# Reshaping a nanobody's interface with a SnoaL-like protein

The surface this nanobody covers is made up of the target's N-terminus and first helix, a second helical stretch, and a loop leading into a strand near the C-terminus. The target is a SnoaL-like domain-containing protein from Alphaproteobacteria.

Target sequence: MDNAERMAIARACVDTSNDHDVDRIATMLAPDVAYRSSGVGAHDGAEAILAMNQVFFADYPDVCCDPENSRSIPDDEVEFDFTITLAGASHRGVERVFVGDNGRITRVEVER

Starting nanobody: EVQLVESGGGLVQAGGSLRLSCVASGITDSLENMAWYRQPPGNERDWVATIIFGQPLYADSVKGRFTVSRDNAKNTLYLQMNSLEPEDTATYYCWDRFSDIWGQGTLVTVSS

Computed backbone of the complex, before any changes:
């Protein structure tokens, strides 16, 4: 998989999350995907991540993540800076999205 | 066994159109996880367009000009190329993500 293709897949994941489309997010995740966030903690497996997403979007119905400065780091990783609005307050952070060879998301790391 | 055969390449003037075909055999996912790549003369293979879990994604250099599509009855992946530029000159390959099988390629030459 070309780095440009990997970055496009990672961007599609962010765009889908900004639509709060949990059903479409489900098609993008590996079954054993890992999620690690300084804000919402650790979640393992697609079912746990989707459940967390449903609660998060319900709690913050206007949440939007604005990525910038996307970059390909190791072979599978796409890293970007972001600004996220939560309950009217802006937060900055770094997100890492790991795209496996089959195009599914295998790991997400968020630090804010 | 997966086999991919590209066709439809040729010589075309800048601003013209071509449709590439990739006839697939042995694919079991209804062509939902396939891509088009191209190799310009003397350069590395670059990503062009992808279908990933049925969703089309495009490289920035071709977005708005190229369209990827499928005909499952014919087991054929298409790349419709419009508004061709000399920079689109390359050998075009189809790729099946899950088998990691490539076609032999079809040459597209865009003259100024």
């Amino acid at each position: 998989m070309d780095n440009a293709e990997r970055m496009a897949i990672a961007r599609a994941c962010v765009d889908t999350s900004n639509d709060h489309d949990v059903d479409r997010i489900a098609t993008m995740l590996a079954p054993d995907v890992a999620y690690r966030s300084s804000g919402v903690g650790a979640h393992d497996g697609a079912e746990a991540i989707l459940a967390m997403n449903q609660v998060f979007f319900a709690d913050y119905p206007d949440v939007c993540c604005d990525p910038e400065n996307s970059r390909s780091i190791p072979d599978d990783e796409v890293e970007f800076d972001f600004t996220i609005t939560l309950a009217g307050a802006s937060h900055r952070g770094v997100e890492r999205v790991f795209v496996g060879d089959n195009g599914r998301i295998t790991r997400v790391e968020v630090e804010r | 066994e997966v086999q991919l055969v590209e066709s439809g390449g040729g010589l075309v003037q800048a601003g013209g159109s071509l449709r590439l075909s990739c006839v697939a055999s042995g694919i079991t996912d209804s062509l939902e996880n396939m891509a088009w790549y191209r190799q310009p003369p003397g350069n590395e293979r670059d990503w062009v367009a992808t279908i990933i879990f049925g969703q089309p994604l495009y490289a920035d250099s071709v977005k708005g000009r190229f369209t990827v599509s499928r005909d499952n009855a014919k087991n054929t992946l298409y790349l419709q190329m419009n508004s061709l530029e000399p920079e689109d000159t390359a050998t075009y390959y189809c790729w099946d993500r899950f088998s990691d099988i490539w076609g032999q390629g079809t040459l597209v030459t865009v003259s100024s």

All structures and binding outcomes here are computed predictions, not measurements. Residues are numbered sequentially along each chain, without an antibody scheme. Each design mutates the binder and is compared with the working design, the best so far.

## 1. Positions 53, 57 and 98

The binder receives glutamine in place of Phe53, glutamate in place of Leu57 and alanine in place of Phe98. The original side chains rest, respectively, on the target's Arg104, its Ala8–Ile9–Ala12 helix patch and its Asn102. Following these mutations, the target is predicted to be bound far worse. No reliable pose emerges. Losing so much nonpolar surface may be responsible, but no single mutation can be blamed.

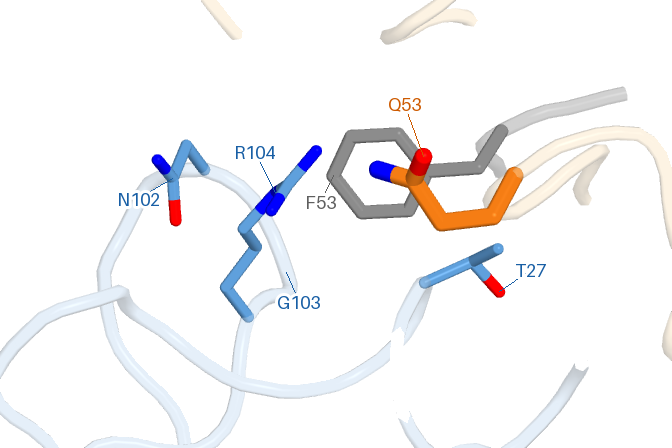
Glutamine in place of Phe53 near the target's Thr27 and Arg104, with the old side chain gray, the new one orange and target residues blue. Here and below, any dashes link polar atoms that lie close in one sampled model; the description keeps to bonds found in a majority of the models.

## 2. Position 57

Next comes isoleucine in place of Leu57, the CDR2 residue on that helix patch. For predicted binding, this is detrimental. Isoleucine keeps the target's Ala8 and Ile9 but misses Ala12, probably because branching nearer the backbone changes its reach.

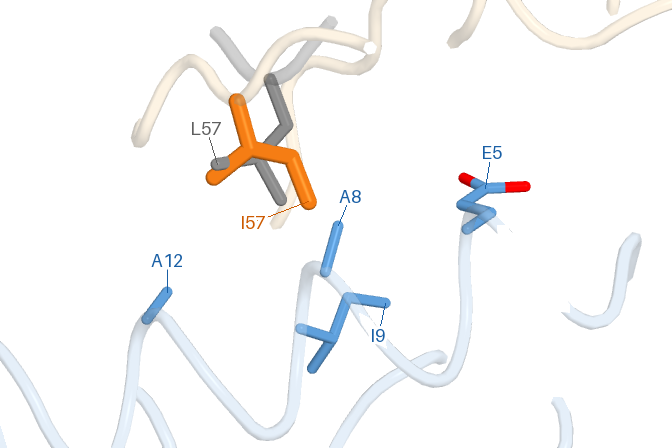
Isoleucine in place of Leu57, with the target's Ala8, Ile9 and Ala12.

## 3. Positions 52 and 53

CDR2 takes threonine in place of Ile52, which grazes the target's Asn102 and Gly103, and leucine in place of Phe53, which lies against its Arg104. The predicted outcome is a decline. Thr52 finds no lasting contact, and Leu53 meets the target's Thr27 instead of Arg104. The binder's Trp95 and Arg97 pick up the target's Met1, apparently without compensating.

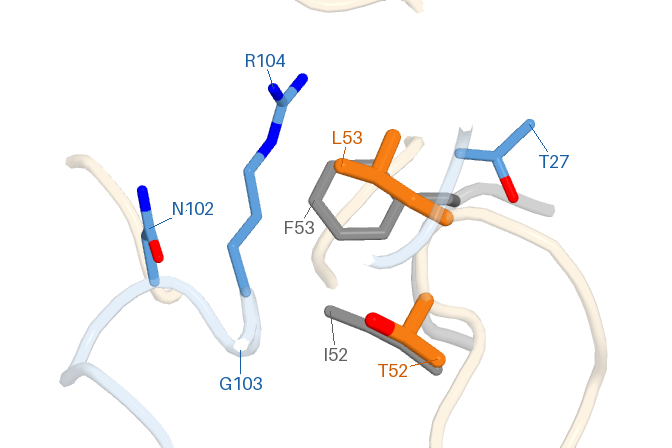
Threonine in place of Ile52 and leucine in place of Phe53, with the target's Thr27, Asn102, Gly103 and Arg104.

## 4. Positions 53 and 57

With tyrosine in place of Phe53, beside the target's Arg104, and glutamate in place of Leu57, on its helix patch, the target is expected to be bound far worse. The pose becomes uncertain. A carboxylate is a plausible mismatch for a nonpolar patch, though its effect is not isolated.

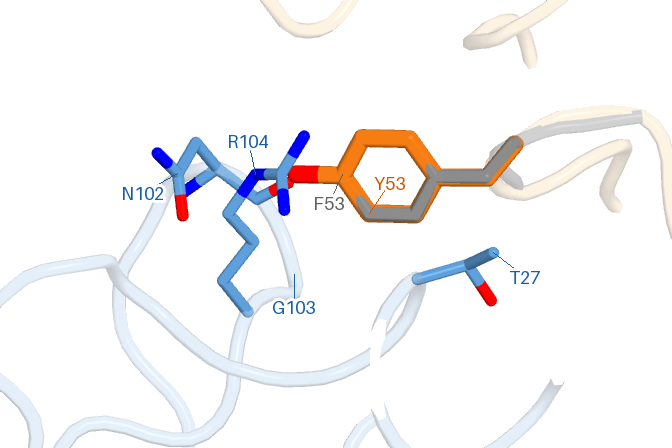
Tyrosine in place of Phe53, laid onto the earlier pose near the target's Thr27 and Arg104.

## 5. Position 57

Proline in place of Leu57, which covers the target's Ala8, Ile9 and Ala12, is strongly detrimental to modelled binding. No dependable complex is found. Proline has little reach and constrains the backbone, and either could undo the fit.

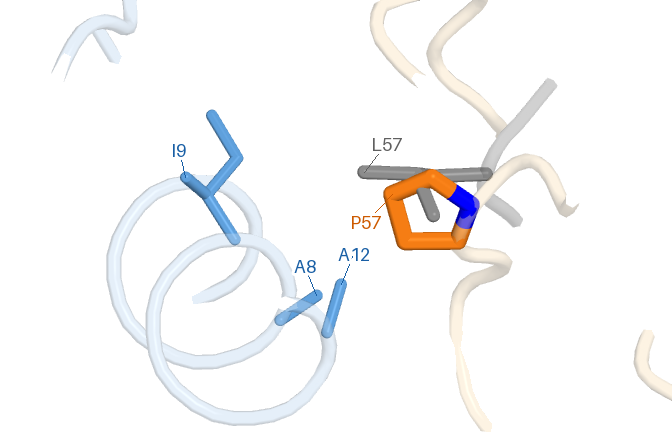
Proline in place of Leu57, with the target's Ala8, Ile9 and Ala12.

## 6. Positions 57, 97 and 98

This design has tyrosine in place of Leu57, on the helix patch, asparagine in place of Arg97 and methionine in place of Phe98. Both original CDR3 residues touch the target's Asn102, and Arg97 forms a salt bridge with its Glu5. The computed outcome is a decline.

The binder shifts. Tyr57 leaves the target's Ile9, reaches Arg11 and hydrogen-bonds to Asp15. Asn97 bonds to the target's Asn102 backbone, and Met98 meets its Arg104. These gains may not repay the loss of the salt bridge and of framework Tyr37's hold on the target's Asp2.

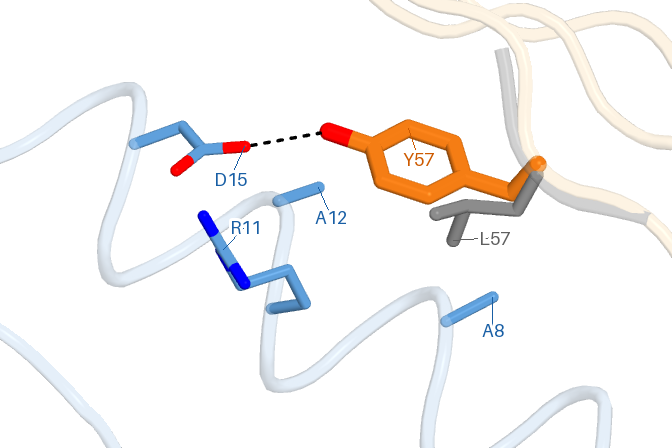
Tyrosine in place of Leu57, with the old binder laid onto the new pose beside the target's Ala8, Arg11, Ala12 and Asp15.

## 7. Positions 53 and 97

Following histidine in place of Phe53, against the target's Arg104, and asparagine in place of Arg97, paired with its Glu5, predicted binding is far worse. Without a trustworthy pose, contacts cannot explain the drop or divide it between the mutations.

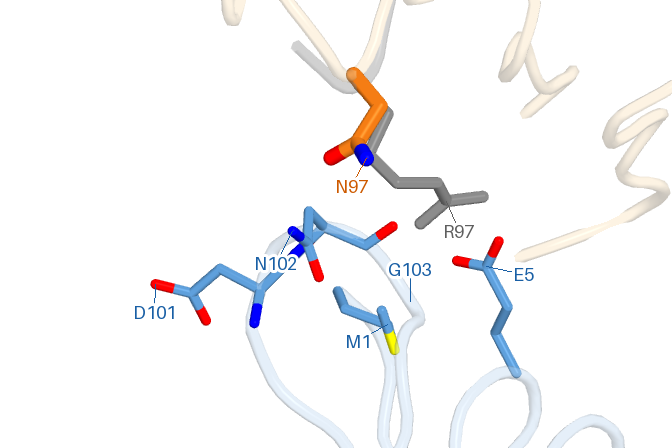
Asparagine in place of Arg97, laid onto the earlier pose near the target's Glu5 and Asn102.

## 8. Position 55

Serine in place of Gln55, which only brushes the target's Ala12 and Arg24, is neutral for predicted binding. Ser55 hydrogen-bonds to Arg24, and the binder's Ile52 settles against the target's Gly103. Such a bond may add little because it competes with water. The starting nanobody remains the working design.

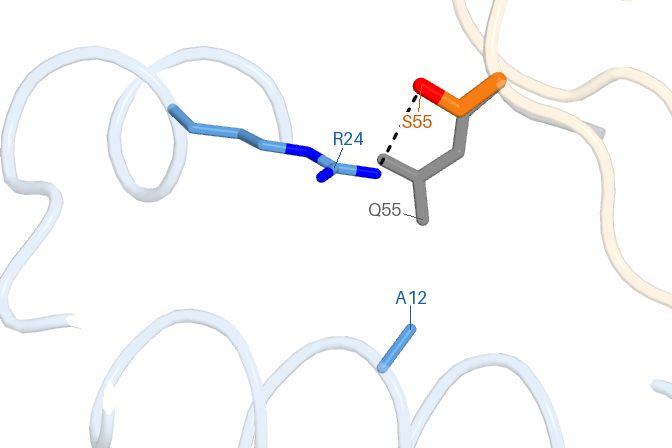
Serine in place of Gln55, with the target's Ala12 and Arg24.

## 9. Position 52

The binder takes tyrosine in place of Ile52, which hardly reaches the target's Asn102 and Gly103. The predicted outcome is an improvement. Tyr52 nestles against the target's Ile9, Met28 and Gly103 and hydrogen-bonds to the Gly103 backbone. It appears to fill an underused space while anchoring its polar tip. This becomes the working design.

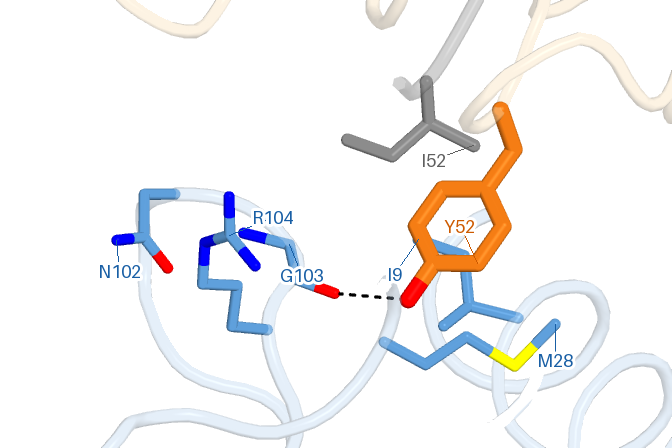
Tyrosine in place of Ile52, with the target's Ile9, Met28 and Gly103.

## 10. Position 52

With phenylalanine in place of Tyr52, whose ring sits in that space and whose hydroxyl meets the target's Gly103, the target is predicted to be bound worse. The ring keeps its neighbors, and the binder's Arg97 gains the target's Asp101, but the hydrogen bond disappears. Since only the hydroxyl is removed, that bond probably matters.

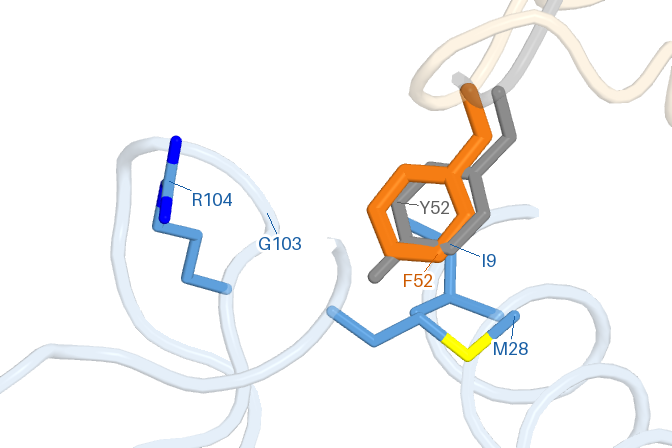
Phenylalanine in place of Tyr52, with the target's Ile9, Met28 and Gly103.

## 11. Position 52

Valine in place of Tyr52, which spans the target's Ile9, Met28 and Gly103, is detrimental to computed binding. Valine touches only Ile9. It seems too short to fill the space, and its side chain cannot hydrogen-bond.

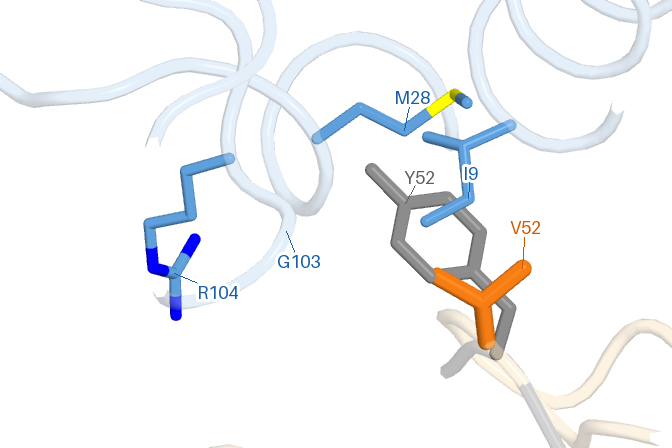
Valine in place of Tyr52, with the target's Ile9, Met28 and Gly103.

## 12. Positions 50 and 53

The mutations are valine in place of Thr50, which hydrogen-bonds to the target's Glu5, and tyrosine in place of Phe53, now against its Thr27 and Arg104. The modelled outcome is a decline. Valine, lacking a hydroxyl, only grazes Glu5. Tyr53 keeps Arg104 and bonds to the target's Asn102 backbone but leaves Thr27. Either loss could contribute.

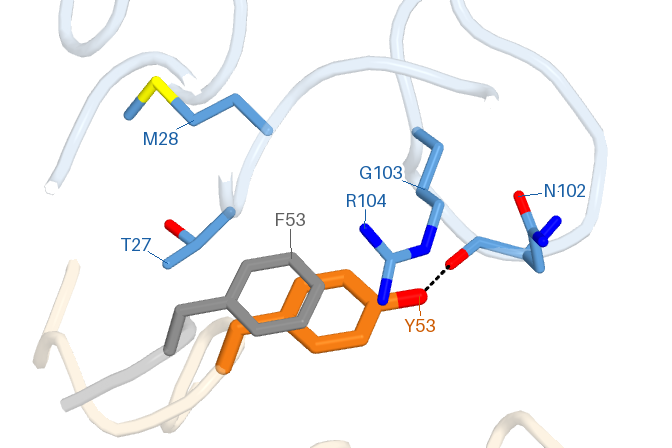
Tyrosine in place of Phe53, with the target's Thr27, Asn102 and Arg104.

## 13. Positions 56 and 98

Here the binder has leucine in place of Pro56, which makes no steady contact, and aspartate in place of Phe98, now only skimming the target's Asn102 and Arg104. The target is expected to be bound better. Asp98 forms a salt bridge with Arg104, and the binder's Gln55 gains a hydrogen bond to the target's Thr16. Charge pairing is a likely reason, although Leu56, still without steady contact, might help by altering the loop. Both mutations join the working design.

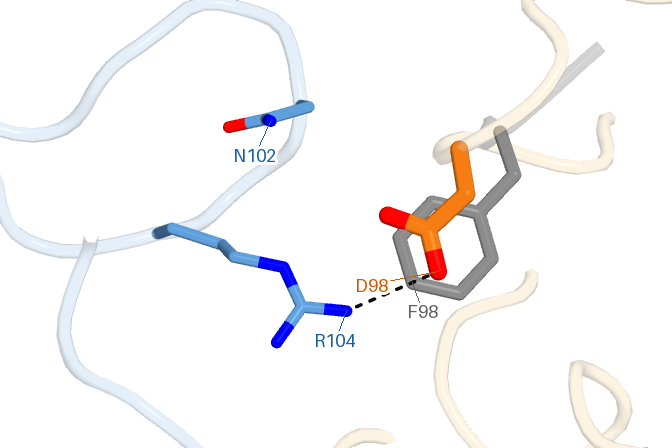
Aspartate in place of Phe98, with the target's Asn102 and Arg104.

## 14. Position 53

The sole mutation is tyrosine in place of Phe53, which now lies against the target's Thr27, Met28 and Arg104 and bonds through its backbone to Arg24. For predicted binding, it is detrimental. Tyr53 trades packing against Arg104 for a hydrogen bond to it, keeping the rest, while the binder's Gln55 gains the target's Ala12. The plain ring may simply fit this site better.

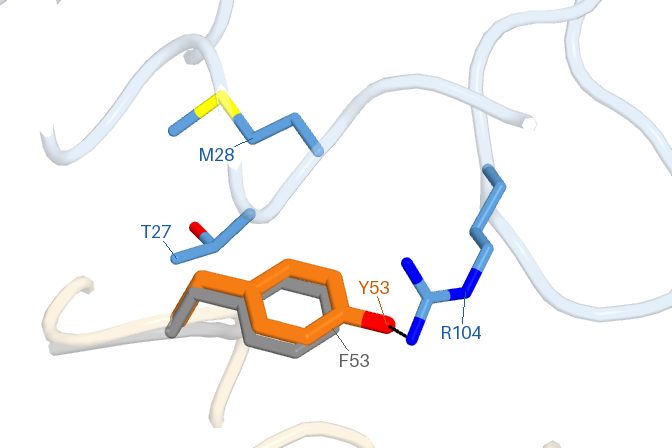
Tyrosine in place of Phe53, with the target's Thr27, Met28 and Arg104.

## 15. Position 54

CDR2 receives leucine in place of Gly54, which is just within reach of the target's Arg24. The computed outcome is a decline. Leucine adds no real contact, while the binder's Phe53 loses its backbone bond to Arg24 and Leu57 slips off the target's Ala12. Glycine probably permits a loop shape that positions both.

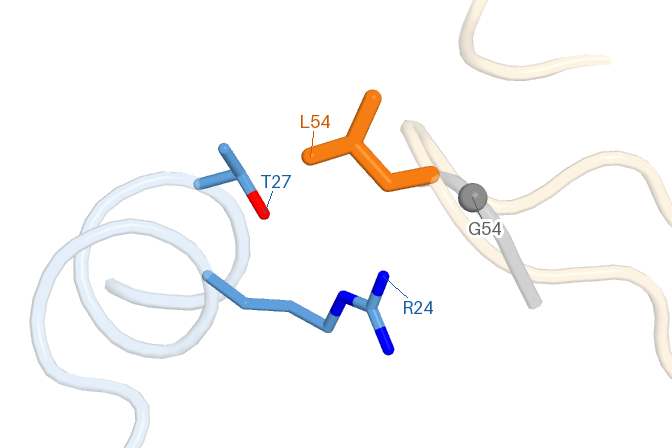
Leucine in place of Gly54, with the target's Arg24 and Thr27.

## 16. Position 52

Following methionine in place of Tyr52, the link between the target's Ile9, Met28 and Gly103, predicted binding is worse. Methionine retains only Ile9, and the binder's Gln55 loses its bond to the target's Thr16. A flexible chain seems a poor substitute for a rigid ring with a hydroxyl.

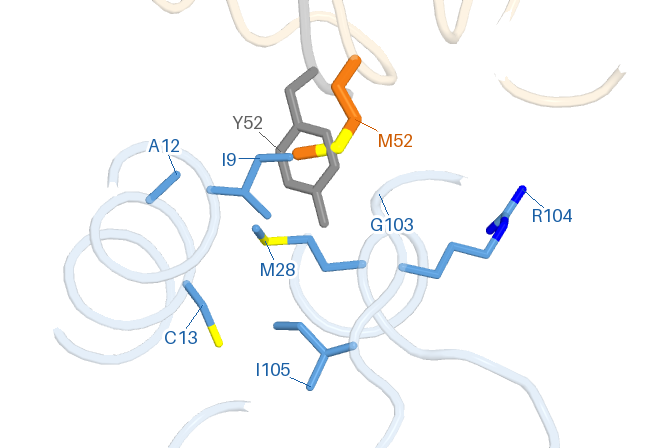
Methionine in place of Tyr52, with the target's Ile9, Met28 and Gly103.

## 17. Positions 32 and 57

Arginine in place of Glu32, a CDR1 residue without steady contact, accompanies isoleucine in place of Leu57, on the helix patch. The pair is detrimental to modelled binding. Arg32 merely brushes the target's Thr27, and Ile57 again misses its Ala12. Design 2 suggests that isoleucine could account for the decline.

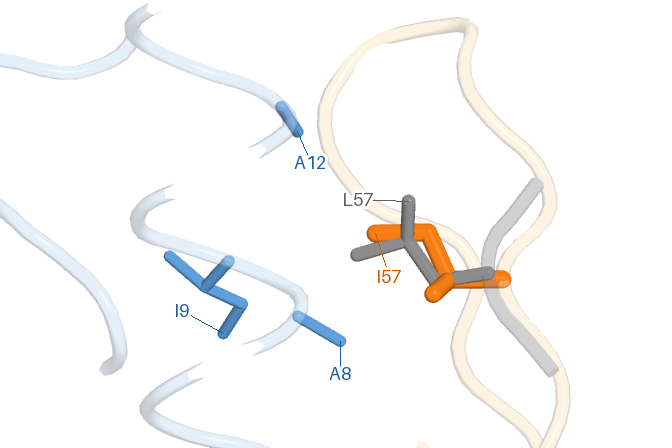
Isoleucine in place of Leu57, with the target's Ala8, Ile9 and Ala12.

## 18. Positions 30, 55 and 97

The binder takes glycine in place of Ser30, serine in place of Gln55 and leucine in place of Arg97. Ser30 has no steady contact, Gln55 engages the target's Thr16 and Arg24, and Arg97 meets its Glu5 and Asn102. The predicted outcome is an improvement, and all three mutations are kept.

Gly30 forms no lasting contact, Ser55 hydrogen-bonds to Arg24, and Leu97 rests on Asn102 with no salt bridge to Glu5. Serine alone was neutral in an earlier setting, and the contacts do not clearly explain the gain.

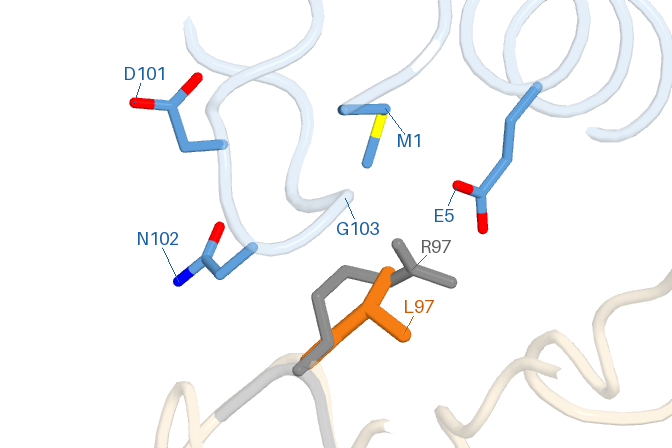
Leucine in place of Arg97, with the target's Glu5 and Asn102.

## What this target wants

Design 18 is the best overall, with far better predicted binding than the start and a confidently modelled interface. It carries Gly30, Tyr52, Ser55, Leu56, Leu97 and Asp98.

Final nanobody: EVQLVESGGGLVQAGGSLRLSCVASGITDGLENMAWYRQPPGNERDWVATIYFGSLLYADSVKGRFTVSRDNAKNTLYLQMNSLEPEDTATYYCWDLDSDIWGQGTLVTVSS

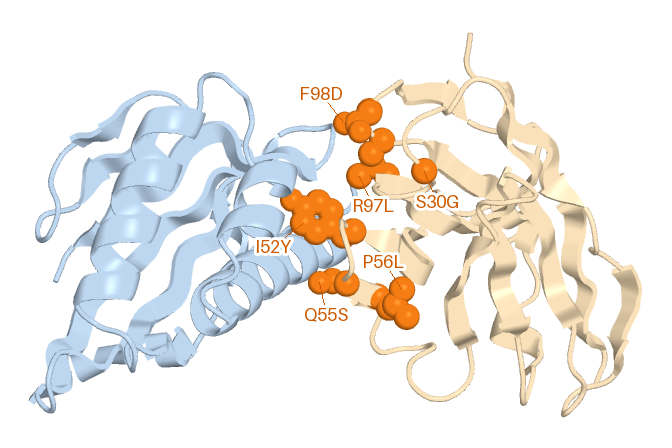
The final complex, with the target pale blue, the binder pale orange and side chains that differ from the start shown as orange spheres.

The predictions favor a CDR2 that fits closely. Binder position 52 does best with tyrosine, packed against the target's Ile9 and Met28 and bonded to its Gly103 backbone. Position 53 favors phenylalanine against the target's Thr27, Met28 and Arg104, position 54 glycine, and position 57 leucine across the target's Ala8, Ile9 and Ala12. Either serine or glutamine serves at 55.

In CDR3, the predictions favor aspartate at 98 opposite the target's Arg104 and accept leucine at 97, although neither is tested alone. At the target's N-terminus, the binder's Tyr37 and Trp47 hold Asp2, and its Tyr37 and Thr50 hydrogen-bond to Glu5. The two framework residues are never mutated, so their importance is inferred from contacts.

The predictions argue against dropping the hydroxyl at 52, adding one at 53, putting bulk at 54, or placing isoleucine, proline and probably glutamate at 57. Here a new hydrogen bond looks most useful when it comes with good packing.